Target, the asymmetrical Bis(5'-nucleosyl)-tetraphosphatase from Endomicrobiia (possibly one domain of it): MLKEFSCGAVVYKVESGQPVFLLVFSKRNGNWGFPKGHIESGETEKSAAKREIFEETGISEIEFVGNFRAEDTYIISGALKETKDKPVEKHSVYFLAKALIETEKYDVNEISEVAWFNKADAKNKLSFENQKKMLELANEAIIKTEGI
Starting binder, a 93-residue minibinder: MRERVVKVAKRYVKIFNANGKFGDPDDPKNLKVINYKAGDKEEAKKYPLEDLEDGTYFVAEFESKEGHHATVVLFEKDGELDFVSIRIKYVLQ

Modelled complex:
């Protein structure tokens, strides 16, 4: 079976003692999700996740938190030219990343497809069950790490 | 230590099992322990982890009734078992 590999992160910050999560709206798919994309030649998983966070949200100042790594593998229809409309084994890896820079340094309004949500709202915005479970796992890790 | 590691690791499988693919992970018919290891970061790196702290890592591997696989890696810190990673692989149905 053909394989595809993607990396991304649950990106968060803490506001008023509560985690808030960064989601990106996909105009192509019409849904909200975590920043994620295919690994490119020569990248590590973390370098790919950092690049995808920057490309999709404009945020470059992040810290990967703990050794958090969650991988989900499932069968989907392929998204690359050579895999399009074929069954593929999709490997999706998520890290946990704390944003170190507030949005005023990068104008989020110019990227109308990026927004911060509390946990409940993020869960409602996420369309895919695998991303909802990543949110739950990340939230538990954040609470433990941040002492909240 | 094995029992403690397995208990903690199952809690993370339960969190990740929000869509019910593993059934009830507390029911031994639904989730079997198929591997347990303890080692340093070099052992943990075999679960393609990188940038690991020095210390003691534990790996617990589980299989569901349907053959779905979960691997949980934990790190011992200050007398606690901290989450490091989970890897879930679903078999095609």
């Amino acid at each position: 079976m053909l394989k595809e590999f993607s990396c991304g992160a649950v990106v968060y910050k803490v506001e008023s003692g509560q985690p808030v999560f960064l989601l990106v709206f996909s105009k192509r798919n019409g849904n909200w999700g975590f920043p994620k994309g295919h690994i490119e030649s020569g990248e590590t998983e973390k370098s790919a996740a950092k690049r995808e966070i920057f490309e999709e949200t404009g945020i470059s100042e992040i810290e990967f938190v703990g050794n958090f790594r969650a991988e989900d593998t499932y069968i989907i229809s392929g998204a690359l030219k050579e895999t399009k409309d074929k069954p593929v084994e999709k490997h999706s890896v998520y890290f946990l990343a704390k944003a170190l820079i507030e949005t005023e340094k990068y104008d989020v309004n110019e990227i109308s497809e990026v927004a911060w949500f509390n946990k409940a709202d993020a869960k409602n915005k996420l369309s895919f069950e695998n991303q909802k479970k990543m949110l739950e796992l990340a939230n538990e890790a954040i609470i433990k790490t941040e002492g909240i | 230590m094995r029992e403690r590691v397995v208990k903690v690791a199952k809690r993370y499988v339960k969190i990740f099992n929000a869509n019910g693919k593993f059934g009830d992970p507390d029911d031994p018919k639904n989730l079997k322990v198929i591997n347990y290891k303890a080692g340093d970061k070099e052992e943990a790196k075999k679960y393609p982890l990188e940038d690991l702290e020095d210390g003691t890592y534990f790996v617990a591997e589980f299989e569901s009734k349907e053959g779905h696989h979960a691997t949980v890696v934990l790190f011992e810190k200050d007398g606690e078992l901290d989450f490091v990673s989970i890897r879930i692989k679903y078999v095609l149905q």

All structures and outcomes here come from a structure prediction model; none is measured in the laboratory.

The site on the target combines a strand, Arg69 to Ile76, with helix residues such as Lys133, Leu137 and Lys144, and the loop residues Asn67 and Phe68. The binder lays its strand 4 (residues 80 to 90) along the target strand, pairing backbone to backbone through Val84, Ile86, Ile88 and Tyr90. Its helix 1 brings Tyr12, Ile15 and Phe16 to Leu137. Charged pairs sit around these contacts: binder Asp51 with target Lys46, Glu80 and Asp82 with Lys144, and Arg87 with Glu71. This starting binder is the first baseline.

Problem: Up, down, or flat: predicted binding after p.Asn19Arg, p.Val84Met and p.Ile86Asn? Asn19, in a loop, lightly contacts target Glu129 and Lys133. Val84 touches Asn67 and its backbone bonds to Arg69; Ile86 lies on Ala70, its backbone bonded to Arg69 and Glu71.

Solution: Down, by a large predicted margin, and the baseline stays. The model finds no reliable placement for this design, so no new contacts can be read. One likely factor is Asn86, which puts a polar group where greasy Ile met Ala70.

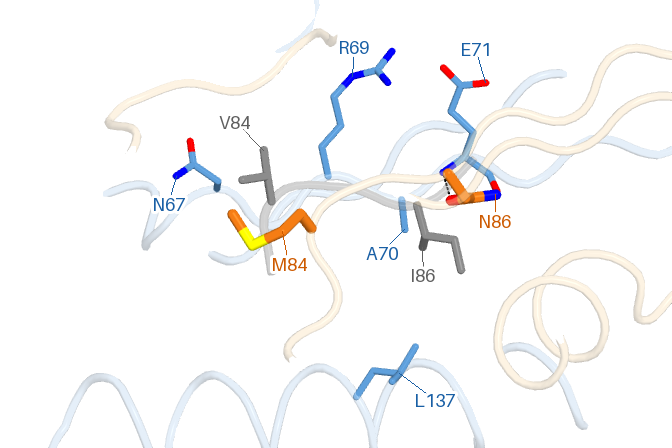
p.Ile86Asn and p.Val84Met near target Asn67, Arg69, Ala70, Glu71 and Leu137, with the old side chains gray, the new ones orange and the target blue. Throughout, dashed lines are the polar contacts of just the one model drawn; a bond that most other predictions lack is treated as absent in the text.

Problem: Weaker or stronger: the binder with p.Leu52Asn and p.Glu80Arg? Loop residue Leu52 rests on target Asn67, and Glu80, at the start of strand 4, forms a salt bridge with Lys144.

Solution: Much weaker, the model predicts, so the baseline is unchanged. The binder's position is again uncertain. Arg80 would bring positive charge toward positive Lys144, a probable cost, though the share due to Asn52 is unknown.

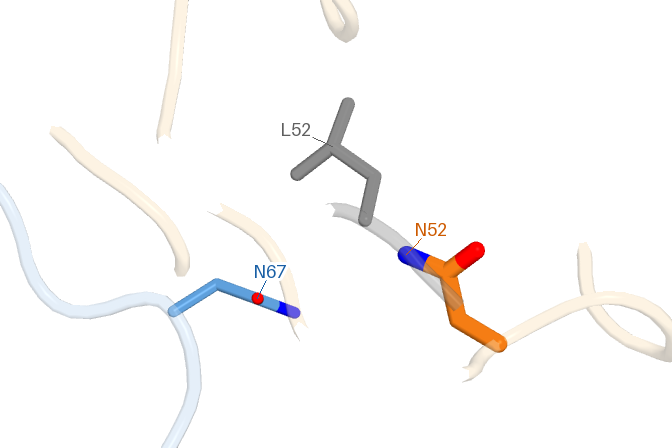
p.Leu52Asn near target Asn67, with the variant laid onto the earlier design's pose.

Problem: Would p.Ile15Leu, p.Val84Arg and p.Arg87Phe likely compromise the hold of the binder on the target? Ile15 sits in helix 1 against Glu136 and Leu137. Val84 covers Asn67 and pairs with Arg69 through its backbone, while Arg87 holds Glu71 by a salt bridge.

Solution: Yes, a severe loss is predicted, and the baseline stands. No dependable pose emerges. Phe87 cannot pair with the negative charge of Glu71, which may contribute; the three mutations are not separated.

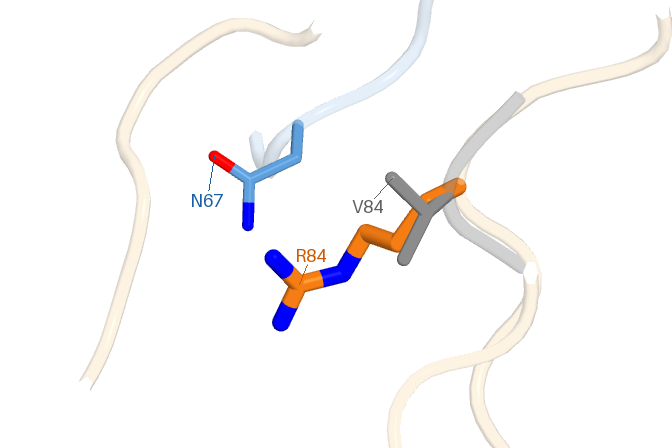
p.Val84Arg near target Asn67, with the variant laid onto the earlier design's pose.

Problem: I'm deciding whether to order the p.Ile86Phe, p.Arg87Ser and p.Tyr90Lys variant. Is it predicted to bind better or worse than the baseline? Ile86 contacts Ala70 and Arg87 pairs with Glu71. Tyr90 lies on Tyr74, hydrogen-bonds to Lys133, and pairs with Thr73 through its backbone.

Solution: Worse; predicted binding drops sharply and the baseline is kept. The model cannot place the binder with confidence. Ser87 has no charge to offer Glu71, a plausible part of the loss.

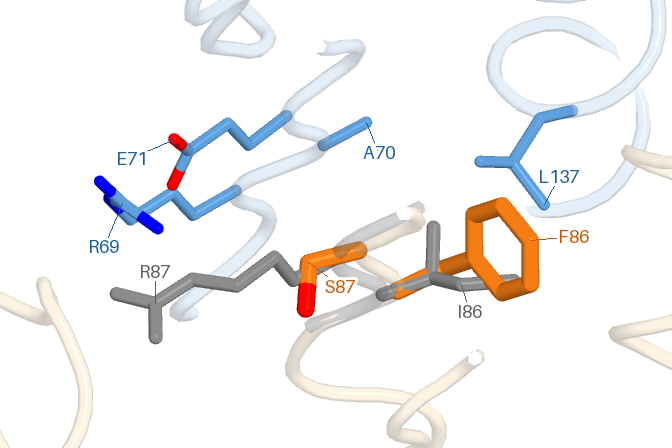
p.Ile86Phe and p.Arg87Ser near target Arg69, Ala70, Glu71 and Leu137, with the variant laid onto the earlier design's pose.

Problem: Rate p.Ala18Trp with p.Leu49Ile as positive, negative, or null for predicted affinity. Ala18 is a small loop residue just within reach of target Lys133; Leu49, in another loop, lies against Arg69.

Solution: Strongly negative, most likely, so neither mutation is carried forward. The placement becomes unreliable. Trp is far bulkier than Ala and may crowd the site, whereas Leu to Ile is a modest change in shape.

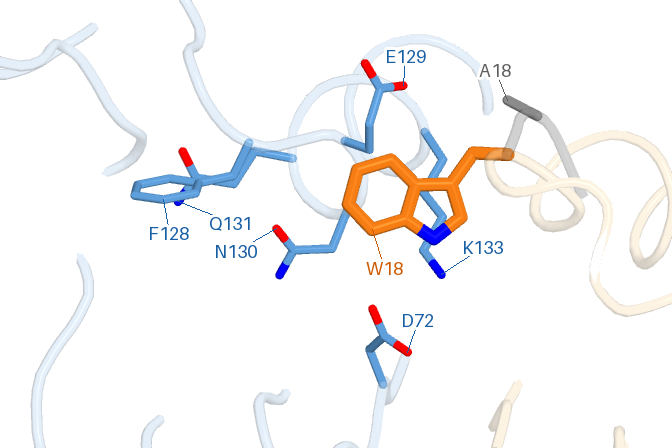
p.Ala18Trp near target Asp72, Phe128, Glu129, Asn130, Gln131 and Lys133, with the variant laid onto the earlier design's pose.

Problem: Evaluate p.Gly20Asp, p.Arg87Lys and p.Lys89Leu: better binder, worse binder, or equivalent? Gly20, in a loop, has no steady target contact. Arg87 pairs with Glu71, and Lys89 lies on Thr73.

Solution: A much better binder, by prediction. All three mutations carry forward into a new baseline. Lys87 keeps the salt bridge with Glu71, and Leu89 reaches Ile75 as well as Thr73. Asp20 still touches nothing steadily. Elsewhere, Phe16 gains Glu71, Ala18 gains Asn130 and Pro48 gains Arg69. Greasy Leu89 beside Ile75 probably helps, but the mutations are not tested apart.

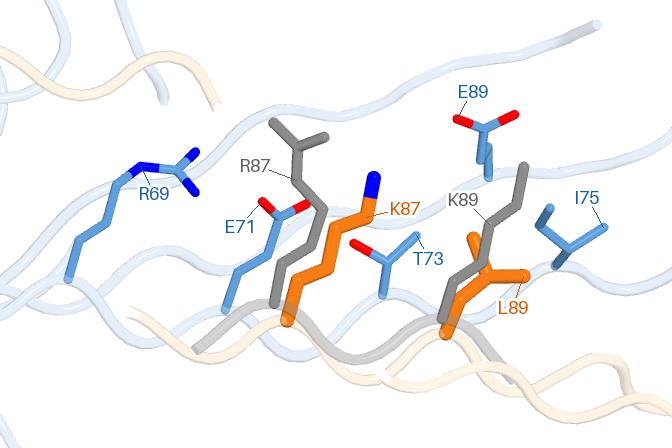
p.Arg87Lys and p.Lys89Leu near target Arg69, Glu71, Thr73, Ile75 and Glu89.

Problem: Up, down, or flat: predicted binding after p.Glu80Arg, p.Phe83His and p.Val84Met? In the baseline Glu80 now only grazes Lys144. Phe83 covers Phe68 and Leu137, and Val84 sits on Asn67 with its backbone bonded to Arg69.

Solution: Down, and far down, in the model; the baseline stays. The binder shifts to another pose, where His83 touches and hydrogen-bonds to Ser77, the backbone of Met84 also bonds to Ser77, and Arg80 has no steady partner. His is more polar than Phe, so it likely suits greasy Phe68 and Leu137 less well.

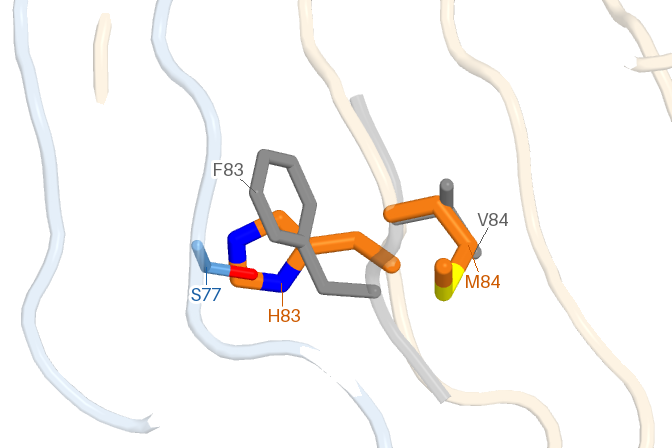
p.Val84Met and p.Phe83His near target Ser77, with the old binder laid onto the new pose.

Problem: Weaker or stronger: the binder with p.Arg11Asn, p.Phe16Leu and p.Ile88Ala? Arg11 forms a salt bridge with Glu140. Phe16 meets Ala70, Glu71, Asp72, Lys133, Met134 and Leu137, and Ile88 pairs with Glu71 and Thr73 through its backbone.

Solution: Much weaker, as predicted, and the baseline holds. No trustworthy pose results. Asn11 lacks the charge that pairs with Glu140, and this may be one cause among the three mutations.

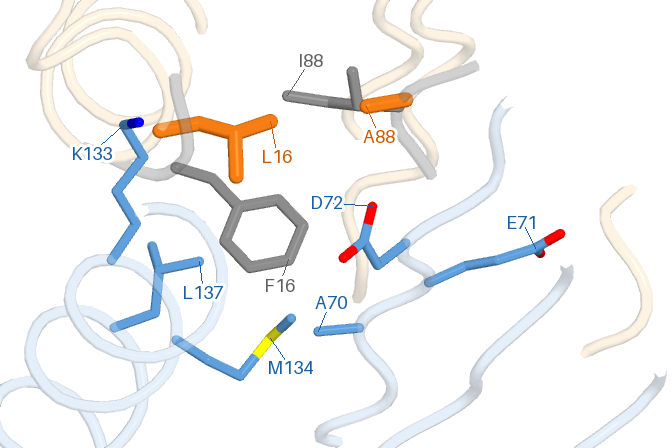
p.Phe16Leu and p.Ile88Ala near target Ala70, Glu71, Asp72, Lys133, Met134 and Leu137.

Problem: Would p.Glu80Trp and p.Ile86Phe likely compromise the hold of the binder on the target? Glu80 brushes Lys144; Ile86 lies on Ala70, with backbone bonds to Arg69 and Glu71.

Solution: Yes, by a wide predicted margin, so the baseline remains. In a changed pose, Phe86 contacts Ile75 and its backbone bonds there too, while Trp80 finds nothing steady. Phe is larger than Ile and may not fit beside Ala70.

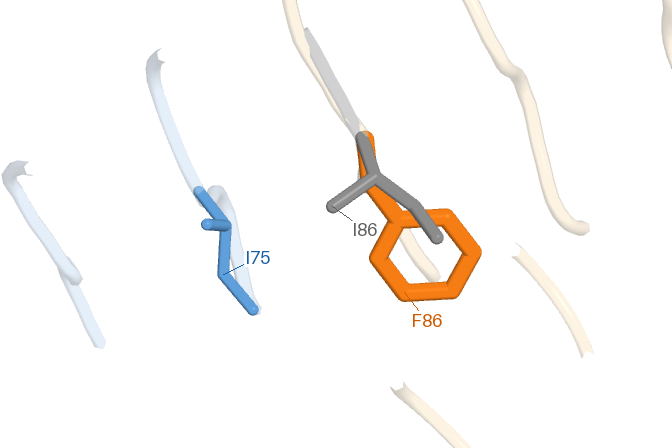
p.Ile86Phe near target Ile75, with the old binder laid onto the new pose.

Problem: I'm deciding whether to order the p.Ala18Arg and p.Gln93Tyr variant. Is it predicted to bind better or worse than the baseline? Ala18 sits against Asn130, and Gln93, the last residue, makes slight contact with Ser77.

Solution: Worse; a large drop in binding is expected, and the baseline stays. The pose is not dependable. Arg18 is much larger than Ala, which may be hard to fit here, though Tyr93 could also contribute.

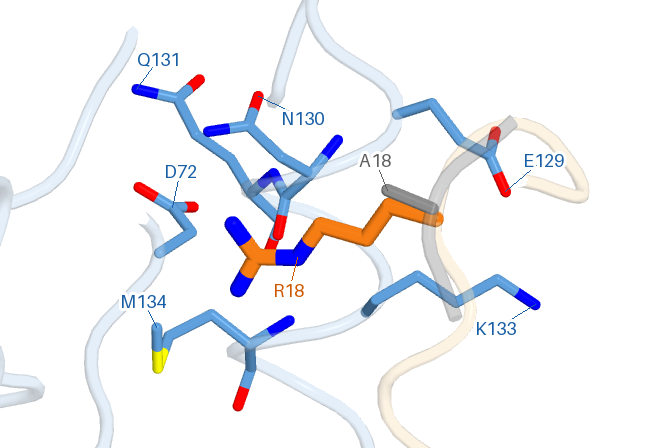
p.Ala18Arg near target Asp72, Glu129, Asn130, Gln131, Lys133 and Met134, with the variant laid onto the earlier design's pose.

Problem: Rate p.Arg11Lys, p.Ile86Tyr and p.Tyr90Lys together as positive, negative, or null for predicted affinity. Arg11 pairs with Glu140 and Ile86 contacts Ala70. Tyr90 lies on Tyr74, its backbone bonded to Thr73 and Ile75.

Solution: Strongly negative, most likely; the baseline is retained. The pose moves: Tyr86 meets Ile75 by side chain and backbone, the backbone of Lys90 bonds to Glu71, and Lys11 loses its steady contact despite keeping its charge. The larger Tyr86 may be hard to seat where Ile was.

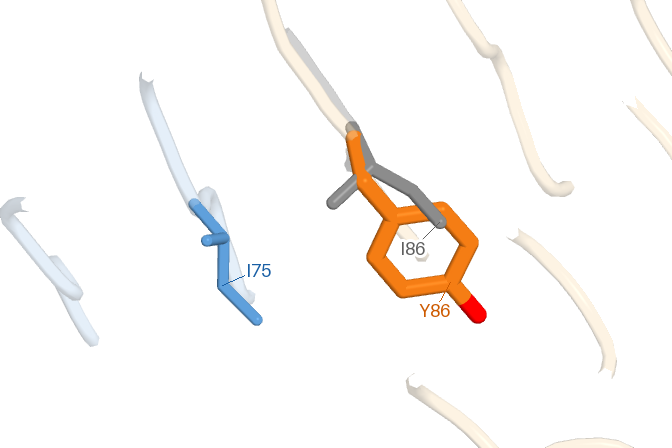
p.Ile86Tyr near target Ile75, with the old binder laid onto the new pose.

Problem: Evaluate p.Asn17Asp and p.Ile86Phe: better binder, worse binder, or equivalent? Asn17, in a loop, lightly touches Lys133, and Ile86 sits on Ala70 with backbone bonds to Arg69 and Glu71.

Solution: A much worse binder, by prediction, and the baseline stands. The pose changes, with Phe86 again contacting Ile75 and bonding to it through its backbone. Asp17 has no steady contact, even though its charge is opposite to that of Lys133. The bulk of Phe86 is a likelier problem than the charge of Asp17.

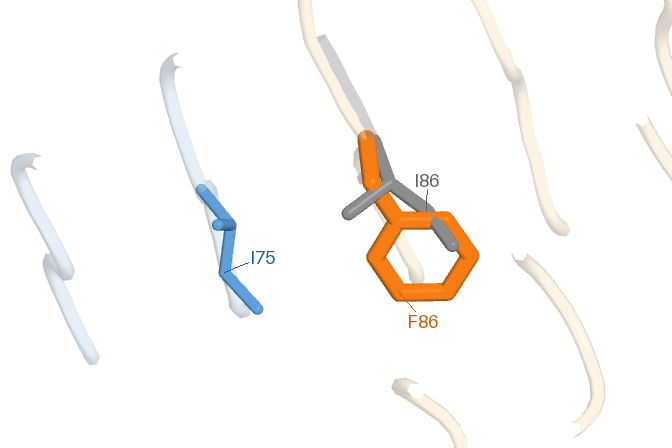
p.Ile86Phe near target Ile75, with the old binder laid onto the new pose.

Problem: Up, down, or flat: predicted binding after p.Val84His and p.Gln93Ser? Val84 covers Asn67 and its backbone bonds to Arg69; Gln93 slightly touches Ser77.

Solution: Down, with a large predicted loss, so the baseline is unchanged. In a different pose, His84 touches Ile76 and Leu80 while its backbone bonds to Ser77, and Ser93 meets Phe68. His is larger and more polar than Val, which may disfavor the original fit.

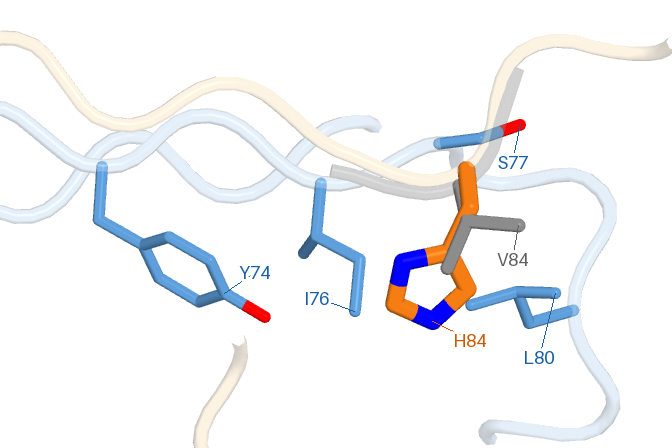
p.Val84His near target Tyr74, Ile76, Ser77 and Leu80, with the old binder laid onto the new pose.

Problem: Weaker or stronger: the binder with p.Glu50Ala, p.Tyr57Phe and p.Val84Ala? Glu50 makes slight contact with Thr44, Lys46 and Asn67, and Tyr57, in strand 2, grazes Asn67. Val84 rests on Asn67 and pairs with Arg69.

Solution: Much weaker in the model, and the baseline is kept. The pose differs: the backbone of Ala84 bonds to Ser77, while Ala50 and Phe57 hold nothing steadily. Ala84 offers less greasy surface than Val, a possible factor.

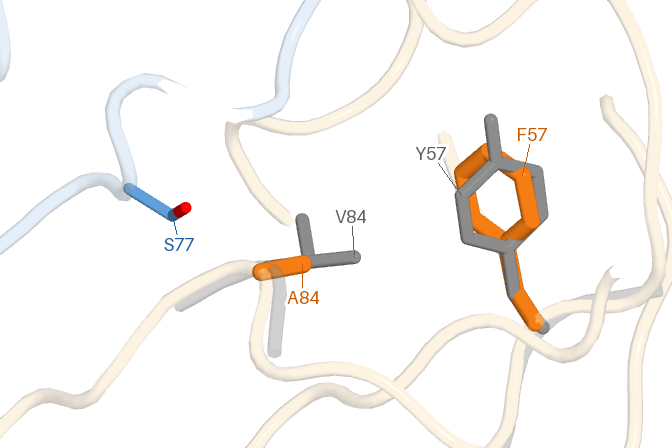
p.Val84Ala and p.Tyr57Phe near target Ser77, with the old binder laid onto the new pose.

Problem: Would p.Glu50Leu, p.Val84Trp and p.Ile88Thr likely compromise the hold of the binder on the target? Glu50 lightly touches Thr44, Lys46 and Asn67. Val84 sits on Asn67 and pairs with Arg69, and the backbone of Ile88 bonds to Glu71 and Thr73.

Solution: Yes, binding is predicted to worsen, though less drastically than a collapse, and the baseline stays. Leu50 gains contact with Lys46, Asn67, Phe68 and Phe95, while Trp84 and Thr88 keep the old contacts of their positions. But Leu49 leaves Arg69, Leu52 leaves Asn67, and Lys87 loses its salt bridge with Glu71. These losses probably outweigh the gain; bulky Trp84 may play a part.

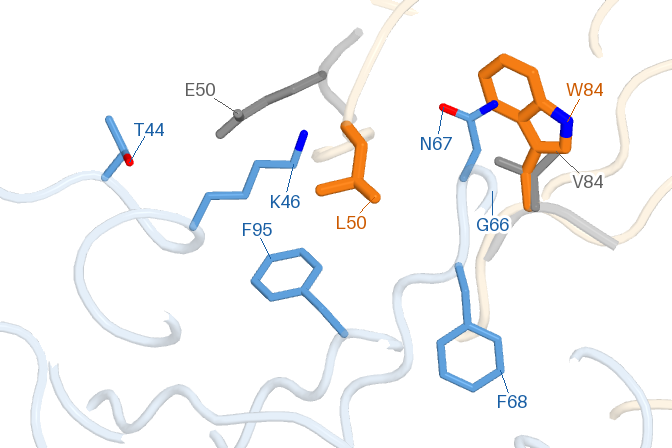
p.Glu50Leu and p.Val84Trp near target Thr44, Lys46, Gly66, Asn67, Phe68 and Phe95.

Problem: I'm deciding whether to order the p.Asn19Asp, p.Ile88Lys and p.Tyr90Leu variant. Is it predicted to bind better or worse than the baseline? Asn19 rests on Glu129, Ile88 pairs with Glu71 and Thr73 through its backbone, and Tyr90 lies on Tyr74 while pairing with Thr73 and Ile75.

Solution: Worse; predicted binding falls steeply, and the baseline remains. The pose shifts. Lys88 keeps only Thr73, Leu90 moves to Glu71, and Asp19 loses its steady contact. Leu90 lacks the aromatic ring that met Tyr74, which may matter.

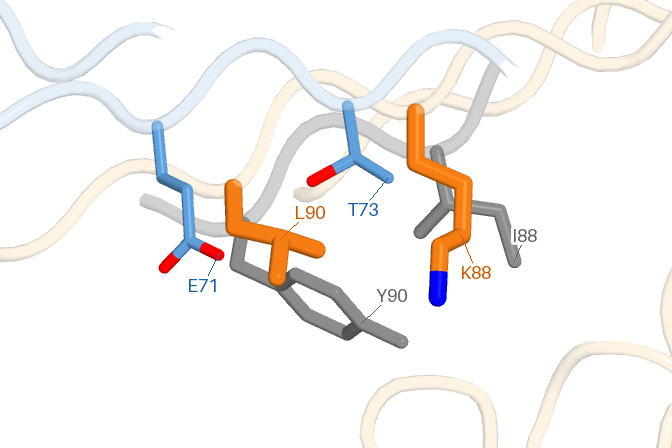
p.Tyr90Leu and p.Ile88Lys near target Glu71 and Thr73, with the old binder laid onto the new pose.

Problem: Rate p.Ile88Arg with p.Leu89Lys as positive, negative, or null for predicted affinity. Ile88 pairs with Glu71 and Thr73 through its backbone, and Leu89 covers Thr73 and Ile75. The second mutation restores the starting residue.

Solution: Strongly negative, most likely, so the baseline keeps Ile88 and Leu89. The model settles on no clear pose. Two greasy side chains give way to two charged ones, and Lys89 probably suits Ile75 less well than Leu does.

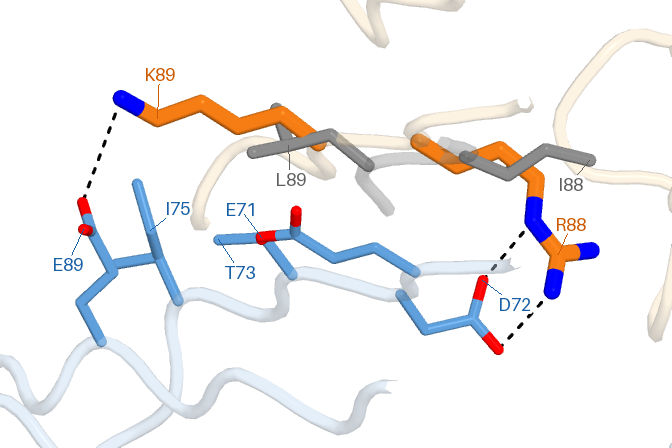
p.Ile88Arg and p.Leu89Lys near target Glu71, Asp72, Thr73, Ile75 and Glu89.

Problem: Evaluate p.His68Tyr and p.Ile88Leu: better binder, worse binder, or equivalent? His68, in strand 3, has no steady target contact, and the backbone of Ile88 bonds to Glu71 and Thr73.

Solution: A better binder, by prediction, and both mutations join the baseline. Leu88 keeps both backbone bonds, and Tyr68 still touches nothing steadily. Elsewhere, Asp20 gains a salt bridge with Lys133, Tyr90 hydrogen-bonds to Asp72, and Ser85 rests on Arg69 but loses its side chain's hydrogen bond to the Arg69 backbone. Leu89 gives up Ile75. The new polar contacts may account for the gain, but how the two mutations produce them is unclear.

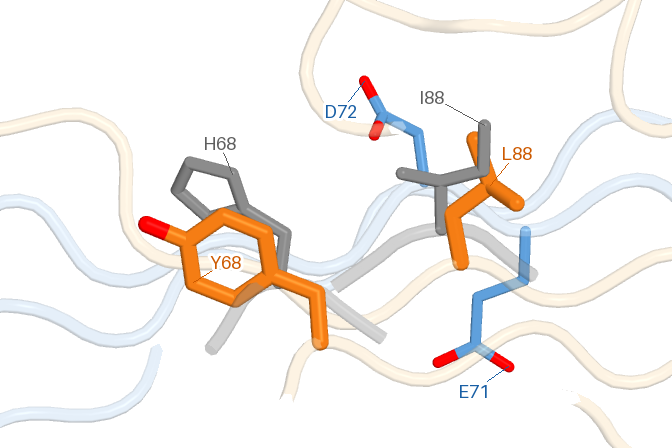
p.Ile88Leu and p.His68Tyr near target Glu71 and Asp72.

The best design overall is this last baseline, with p.Gly20Asp, p.His68Tyr, p.Arg87Lys, p.Ile88Leu and p.Lys89Leu. It is predicted to bind far better than the starting binder.
Final binder: MRERVVKVAKRYVKIFNANDKFGDPDDPKNLKVINYKAGDKEEAKKYPLEDLEDGTYFVAEFESKEGYHATVVLFEKDGELDFVSIKLLYVLQ

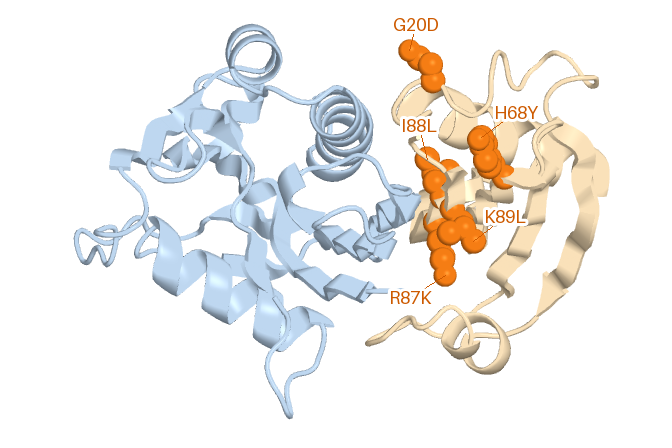
The whole final complex, with the target pale blue, the binder pale orange and the side chains that differ from the start as orange spheres.

What the predictions favor for this target is a binder strand paired along Arg69 to Ile75, with a helix against Leu137. Position 86 looks best as Ile beside Ala70: Asn, Phe and Tyr all fare far worse, though always alongside other mutations. Position 84 favors Val near Asn67, since no replacement, small, large, polar or charged, belongs to an improved design. Position 88 tolerates Leu, while designs with Ala, Thr, Lys or Arg lose. At 89, Leu appears in both improved designs.

Charge should match the target. A positive residue at 87 suits Glu71, and the designs with Phe or Ser there do poorly. Asp51 suits Lys46, Asp82 suits Lys144, and Asp20 can reach Lys133. Arg at 80, facing Lys144, is best avoided. Tyr90 is worth keeping beside Tyr74, as is Phe16 on the helix, though the latter is tested only once and in company. At 18, a small Ala looks safer than Trp or Arg. Because nearly every lesson comes from combined mutations, each is a lead to test singly, not a settled rule.